# A nanobody against a bacterial pathogenicity locus protein

## The starting interface

The starting design is a 117-residue nanobody that sits across the N-terminal tail and neighbouring helices of its target, a bacterial protein annotated as Pathogenicity locus.

Target: MPRAPAALPRDVAAELLRIPGIGRAMAGDLHALGIRRVADLVEADPQVLYERLCRLSGARQDPCVLYTFRCAVYFSRHTAHDPELLKWWNWKDRT

Starting design: QLQLVESGGGLVQAGGSLRLSCTASGSAIAMGWFRQGPGKEREFVAYITLIGGETLYADSVKGRFTISRDNAKNTLYLQMNSLKSEDTAVYYCAAITTVGWWRFNVWGKGTRVTVSS

Predicted starting complex, target first:
């Protein structure tokens, strides 16, 4: 059987694709973690989200996934943003 | 190396019900069902996510089919009610196991459902 793309609920896609660094594939990963809206990330711990995905997939994931989650949580917690902190690669050494 | 084994297929009269099961040998990000009717392309039926419990259904089955999971048994279910002849298909359990792709990449061998009029 070939691989088959999975759809996203339209409202989930519309919300999560607003997040810097989050394309449809990563929005799917957040959706799988129970994240439906940007507001659901306000209380989230990016390390916990990352570790859950690693456990579910049975493999350690690229750390860029964690950096992207850190950026996403920051995005969710502010109405105004520092443009440098919207670049997921700047979250390697930040928490 | 996730393995998926379906069961519960059979012959049923239109208007009837069946419950399909899929036992998984390990964990996944999401699990779901696809089906392939005679002479048709494989089509999406439903999925459920393993942490959040988020579901999505194809329009053709909404209100008639319910996807669920028993985490203790590592088993996915598809409750199919109000069955129609167009639901006749081989039903495949499928899983998403890779982060960053959001694609079904693991498949069972399928279980056949025949709905007679």
């Amino acid at each position: 059987m070939p691989r088959a793309p999975a759809a996203l609920p339209r409202d989930v896609a519309a919300e999560l694709l607003r997040i810097p660094g989050i394309g449809r594939a990563m929005a799917g990963d957040l959706h799988a973690l129970g994240i439906r809206r940007v507001a659901d990330l306000v209380e989230a711990d990016p390390q916990v989200l990352y570790e859950r995905l690693c456990r579910l997939s049975g493999a350690r994931q690229d750390p860029c996934v964690l950096y992207t989650f850190r950026c996403a949580v920051y995005f969710s917690r502010h109405t105004a943003h520092d443009p440098e902190l919207l670049k997921w690669w700047n979250w390697k050494d930040r928490t | 190396q996730l393995q998926l084994v379906e069961s519960g297929g059979g012959l049923v009269q239109a208007g009837g019900s069946l419950r399909l099961s899929c036992t998984a040998s390990g964990s996944a990000i999401a699990m779901g069902w696809f089906r392939q009717g005679p002479g048709k392309e494989r089509e999406f039926v439903a999925y459920i996510t393993l942490i959040g419990g988020e579901t999505l259904y194809a329009d053709s089955v909404k209100g008639r089919f319910t996807i669920s999971r028993d985490n203790a048994k590592n088993t996915l279910y598809l409750q199919m009610n109000s069955l129609k002849s167009e639901d006749t298909a081989v039903y495949y359990c499928a899983a998403i196991t890779t982060v960053g792709w959001w694609r079904f990449n693991v498949w069972g061998k399928g279980t056949r459902v025949t709905v007679s009029s």

All structures and binding outcomes here come from computation, not measurement. Residues are numbered sequentially along each chain, not by an antibody scheme.

The binder's third complementarity-determining loop, CDR3, runs alongside the target's tail, pairing backbone to backbone with target Ala4 and Ala6, and also reaches the helices. CDR2 and the adjoining framework cover target His31, Ala32 and Arg36, while CDR1 lies near target Leu56. Each mutant is made from, and compared with, the best design so far, called the parent.

## CDR3 along the target's tail

The first mutant is W102V. Binder Trp102 hydrogen-bonds to the backbone of target Ala6 and Ala7 and rests against Ala6, Leu8, Ala25, Gly28, His31 and Ala32. The mutant's predicted affinity is far lower than the parent's. No reliable binding pose emerges, probably because valine is much too small to span the space between tail and helix that the indole ring fills.

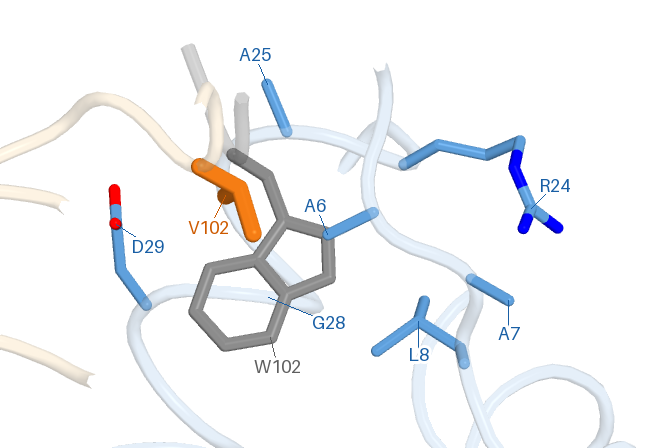
W102V laid onto the parent's pose, with the old side chain gray, the new one orange, and target residues including Ala6, Leu8, Ala25 and Gly28 blue. Dashes in these pictures mark polar contacts in a single prediction; the description keeps to bonds found in a majority of the models.

F104M changes binder Phe104, which lies against target Ala6 and pairs its backbone with that of Ala4. If this edit is made, the binder is predicted to bind far worse. It can no longer be placed on the target with confidence. Methionine offers the same backbone groups, so the flat ring may be what holds this segment in register with the tail.

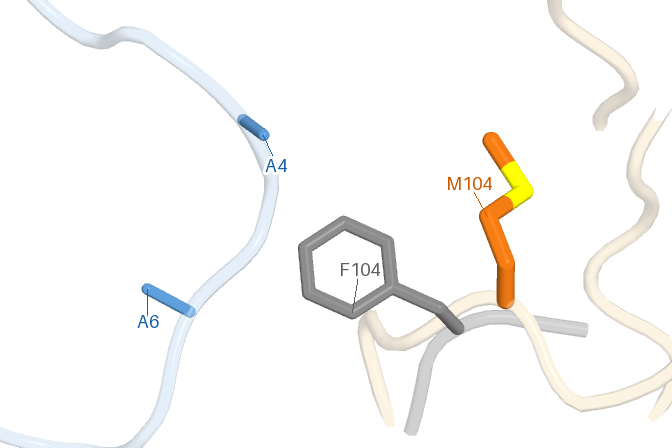
F104M beside target Ala4 and Ala6.

V99L adds a carbon to binder Val99, which contacts target Leu53 and Gln61. If the binder undergoes this edit, the complex is expected to form far less readily. The mutant has no dependable pose. Since both residues are hydrophobic, the likely difficulty is shape, with little room for leucine's longer reach.

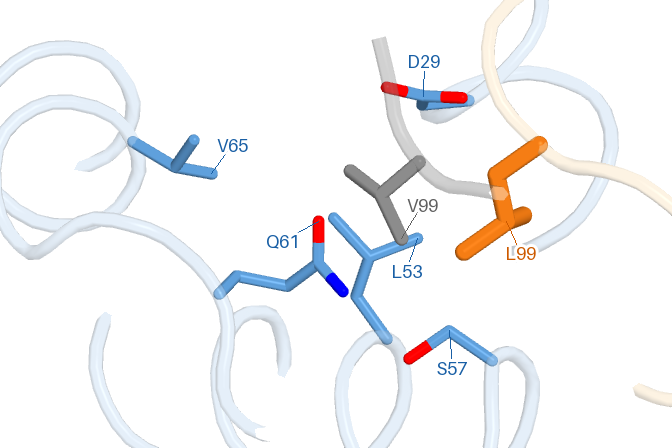
V99L among target Asp29, Leu53, Gln61 and Val65.

R103Q removes the charge from binder Arg103, which rests on target Ala4 and Pro5. This edit improves predicted binding, and the mutant becomes the parent. Gln103 lies against target Arg3 instead. A neutral, polar side chain plausibly makes a more comfortable neighbour for that arginine than another positive charge does.

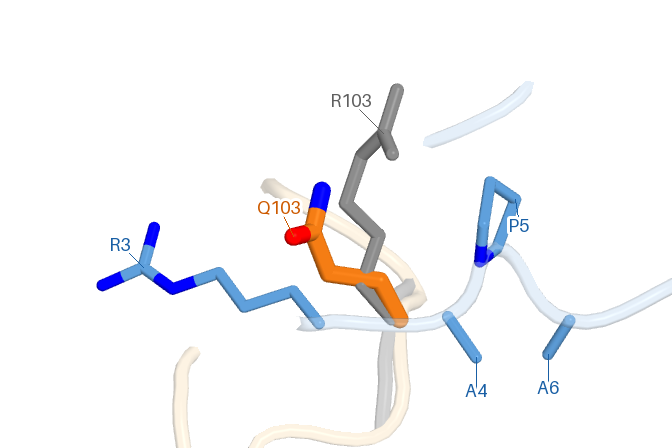
R103Q alongside target Arg3, Ala4, Pro5 and Ala6.

W101N replaces binder Trp101, which only grazes target Ala25. With asparagine present, the binder's modelled hold stays about the same, and the edit is not carried forward. Asn101 brushes target Arg3 and Ala25; elsewhere, binder Gln103 gains contact with target Pro5 and binder Tyr92 leaves target Met1. Despite its size, this tryptophan appears to contribute little to the interface.

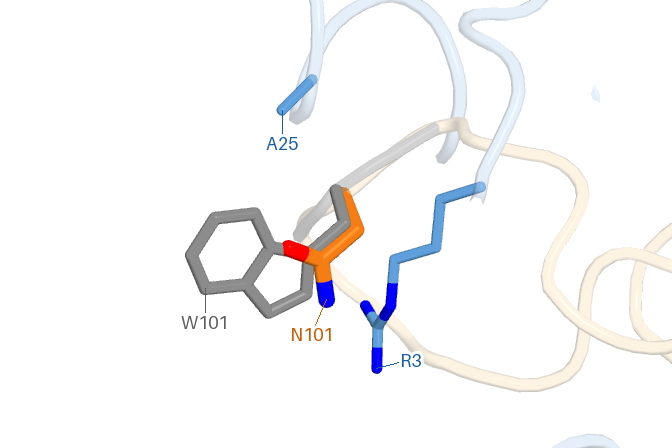
W101N near target Arg3 and Ala25.

## The framework face and CDR1

Y47L alters binder Tyr47, a framework residue that leans on target His31 and hydrogen-bonds to it and to the backbone of Ala7. With this edit, the binder is predicted to bind far less avidly. Leu47 scarcely reaches target Ala7. Binder Arg42 and Tyr92 also lose target Met1, and binder Leu56 loses target Pro9, suggesting that the shorter, branched side chain lets this whole face sit differently.

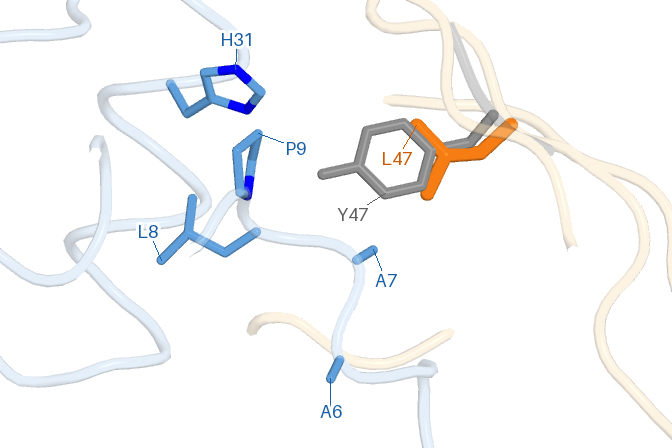
Y47L with target Ala7, Pro9 and His31.

S27R puts a long, charged side chain in place of binder Ser27, which lies at the very edge of contact with target Leu56. The mutant's computed affinity is lower than the parent's. Arg27 only skims target Arg55 and Leu56, although binder Thr49 gains contact with target His31. A positive charge is probably a poor match for a leucine flanked by an arginine.

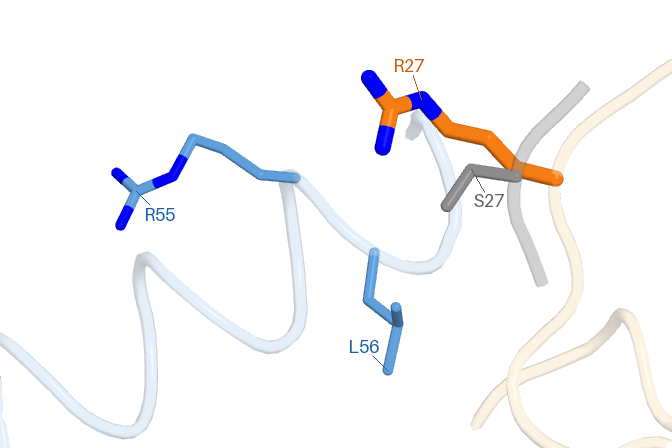
S27R near target Arg55 and Leu56.

Y47G removes the entire side chain with which binder Tyr47 engages target Ala7 and His31. If this edit is made, the binder is expected to bind far worse. No convincing pose is found. Glycine presumably leaves a hollow against the target, and its flexibility may also unsettle the framework strand.

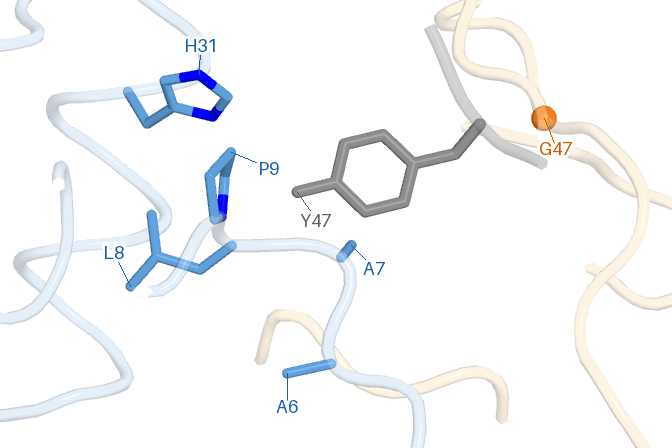
Y47G opposite target Ala6 to Pro9 and His31.

## CDR3 and CDR2 against tail and helices

V99H sets an imidazole ring where binder Val99 meets target Leu53 and Gln61. After this edit, the complex is predicted to form far less readily. As with leucine, the binder's placement becomes uncertain. That hydrophobic and polar replacements fare alike, both being larger than valine, points to a site with little spare room.

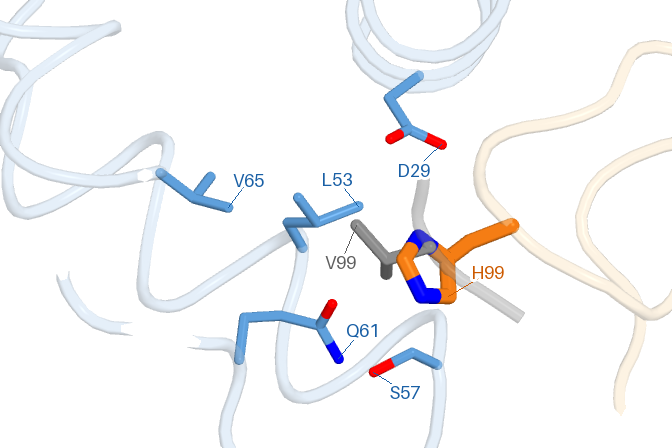
V99H among target Asp29, Leu53, Ser57 and Gln61.

Consider F104Q, which puts an amide in place of the binder ring lying on target Ala6, next to the backbone pairing with Ala4. It greatly worsens predicted binding. The mutant yields no trustworthy pose. Taken with F104M, this suggests that a flexible chain, polar or not, cannot stand in for the broad aromatic surface.

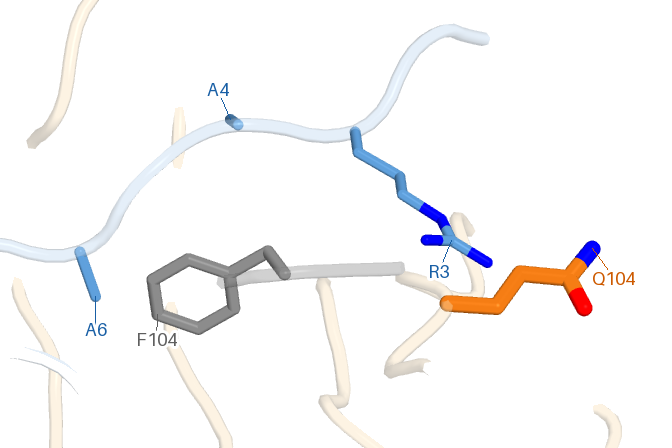
F104Q laid onto the parent's pose, beside target Arg3, Ala4 and Ala6.

E54N shortens and neutralizes binder Glu54, which touches target His31 and Arg36 and forms a salt bridge with the latter. Provided this edit is present, the binder's modelled hold loosens sharply. Asn54 still touches both residues, but a hydrogen bond to Arg36 replaces the salt bridge. Binder Thr49 and Gly52 lose their contacts with target Ala32, and binder Trp102 loses a hydrogen bond to target Ala6, while binder Gln103 gains target Pro5. The charge pair likely anchors CDR2 and so positions its neighbours.

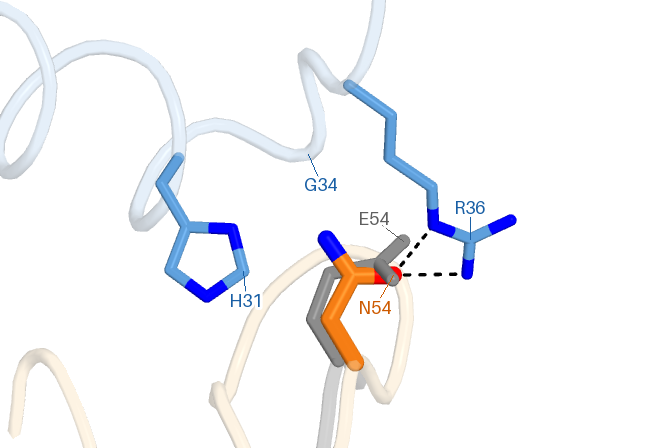
E54N with target His31, Gly34 and Arg36.

W102H puts a smaller aromatic ring where binder Trp102 bridges the target's tail, at Ala6 to Leu8, and its helix, at Ala25 to Ala32. With this edit, the binder is expected to bind far less avidly. There is no secure pose to inspect. Histidine keeps a ring and a hydrogen-bond donor, so the full size and hydrophobic surface of the indole seem to matter.

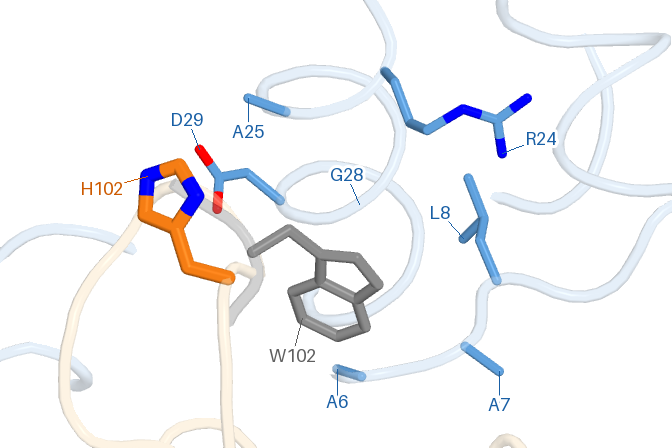
W102H amid target Ala6, Ala7, Leu8, Ala25 and Gly28.

## The strands flanking CDR2

Y47M exchanges binder Tyr47, with its hydrogen bonds to target Ala7 and His31, for a flexible thioether. The mutant's predicted affinity is similar to that of the parent, which is retained. Met47 rests on target Ala6, and binder Trp102 loses touch with target Leu8 and His31. Meanwhile CDR1 engages: binder Ser27 contacts target Leu56, binder Ala28 pairs with that residue's backbone, and binder Ile29 meets target Leu53. These gains may offset the losses. Tyrosine's hydrogen bonds thus appear dispensable if the replacement can still reach the target and lie against it.

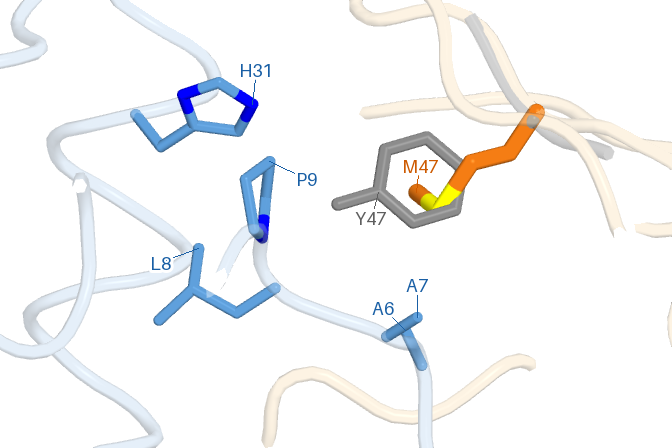
Y47M with target Ala6, Ala7, Leu8 and His31.

L56Y enlarges the binder's own Leu56, which sits on target Ala7 and Pro9. If this edit is made, the binder is predicted to bind far worse. Tyr56 reaches target Pro9, Val12 and His31 and hydrogen-bonds to Arg36, and binder Phe34, Tyr47 and Thr49 gain contacts too. However, the hydrogen bonds from binder Tyr47 to target Ala7 and from binder Gly52 to target Ala32 disappear, and binder Arg42 leaves target Met1. The ring may win its contacts by pushing the surrounding interface out of place.

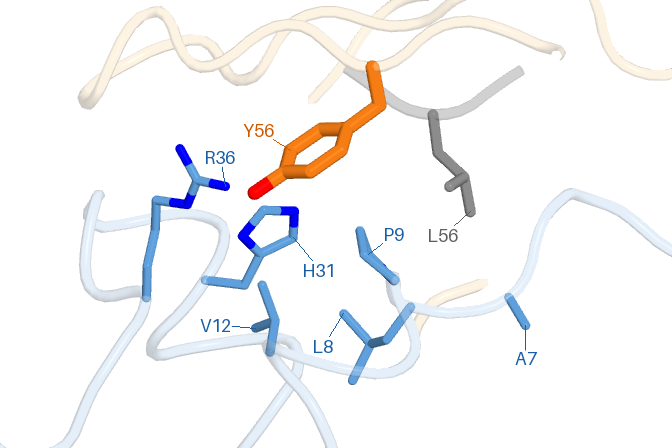
L56Y among target Ala7, Pro9, Val12, His31 and Arg36.

L56Q swaps the same binder leucine, over target Ala7 and Pro9, for a polar residue of similar size. If the binder undergoes this edit, the complex is expected to form far less readily. Gln56 keeps only target Pro9, and binder Trp102 loses its hydrogen bond to target Ala7, though binder Ser27 gains one to the backbone of target Leu56. This patch of the tail seems to need both leucine's modest size and its nonpolar character.

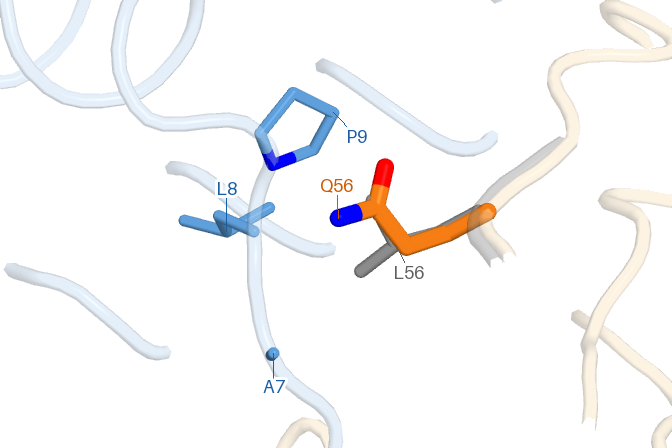
L56Q beside target Ala7, Leu8 and Pro9.

## The loops facing the target's helices

G100Q adds a side chain to binder Gly100, whose backbone hydrogen-bonds to target Asp29. This edit severely worsens computed binding. The mutant settles into no reliable pose. Glycine may allow a close approach to the helix, or a turn in CDR3, that a side chain would obstruct.

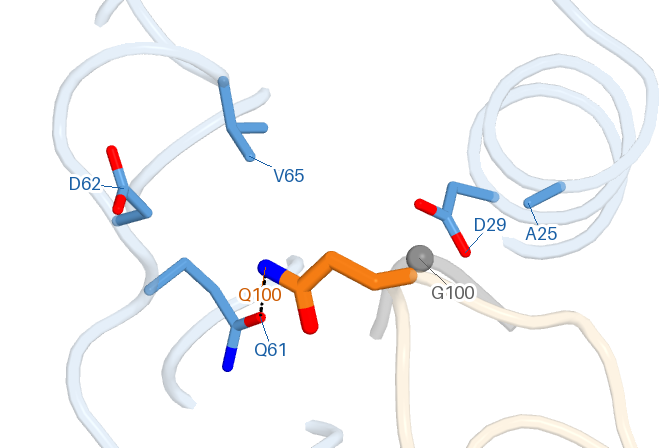
G100Q near target Ala25, Asp29, Gln61 and Val65.

S27M gives binder Ser27, which only grazes target Leu56, a longer, nonpolar side chain. Provided methionine is present, the binder's hold is predicted to tighten, and this mutant becomes the parent, carrying S27M/R103Q. Met27 now lies against target Leu56. Arginine also offers length at this position, so the benefit probably comes from reaching the leucine with an uncharged, hydrophobic group.

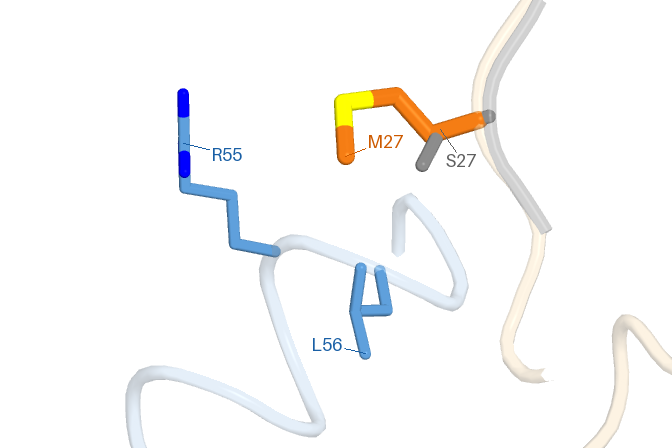
S27M near target Arg55 and Leu56.

I29L moves the branch point of binder Ile29, which loosely approaches target Asp29, Ala32, Leu56 and Ser57. With this edit, the binder is expected to bind more avidly, and the mutant becomes the parent. Leu29 nestles against target Ala32, Leu53, Leu56 and Ser57, and binder Ala28 pairs with the backbone of target Leu56. Binder Thr49 and Gln103 gain target His31 and Ala4, respectively. In exchange, binder Gly52 loses its hydrogen bond to target Ala32, and binder Trp102 loses one to target Ala6 along with its contact to Ala25. Branching farther from the backbone apparently fits the space between the helices well enough to outweigh these losses.

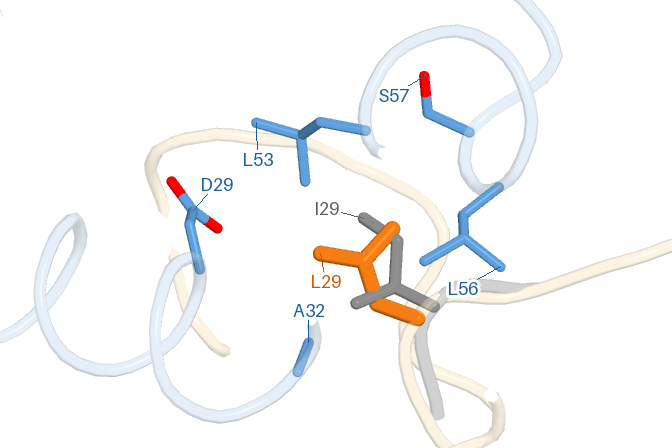
I29L among target Ala32, Leu53, Leu56 and Ser57.

I51L makes the same exchange at binder Ile51, which contacts target Leu33, Arg52 and Leu56. The mutant's predicted affinity is similar to the parent's, and the edit is not kept. Leu51 retains only target Leu33. The contacts do not explain why this loss costs so little.

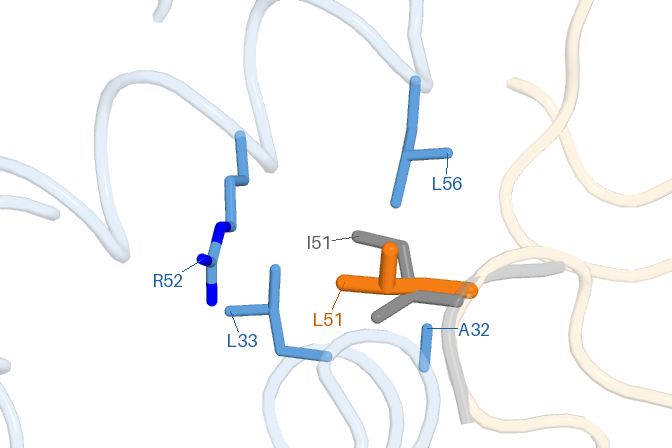
I51L with target Ala32, Leu33, Arg52 and Leu56.

## The interface as a whole

The highest-ranked design in the series carries S27M/I29L/R103Q. Its interface is modelled with confidence, and its predicted binding is far better than that of the starting design.

Final design: QLQLVESGGGLVQAGGSLRLSCTASGMALAMGWFRQGPGKEREFVAYITLIGGETLYADSVKGRFTISRDNAKNTLYLQMNSLKSEDTAVYYCAAITTVGWWQFNVWGKGTRVTVSS

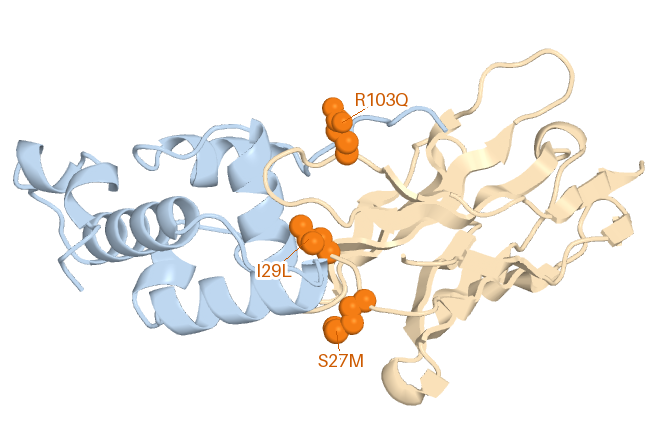
The final complex, with the target pale blue, the binder pale orange and the side chains of S27M/I29L/R103Q as orange spheres.

The predictions favor a binder whose CDR3 pairs with the target's tail and wedges it against the helices. That role calls for the large indole of Trp102, the aromatic ring of Phe104, a compact Val99 and no side chain at Gly100. Beside target Arg3, neutral glutamine is preferred to arginine at binder position 103.

Around CDR2, they favor an acidic binder Glu54 opposite target Arg36, a medium-sized nonpolar binder Leu56 on the tail, and a side chain at binder position 47 that reaches the target, as tyrosine and methionine do. In CDR1, hydrophobic Met27 and Leu29 suit the patch around target Leu53 and Leu56. Binder positions 51 and 101 each tolerate the one replacement tried.

The edits to avoid, by these predictions, are those that shrink binder Trp102, remove the ring of Phe104, enlarge Val99 or Gly100, neutralize Glu54, put leucine or glycine at position 47, make position 56 bulky or polar, or bring a positive charge to position 27. Shape matters as much as chemical class, and added contacts need not help if the surrounding interface shifts to accommodate them.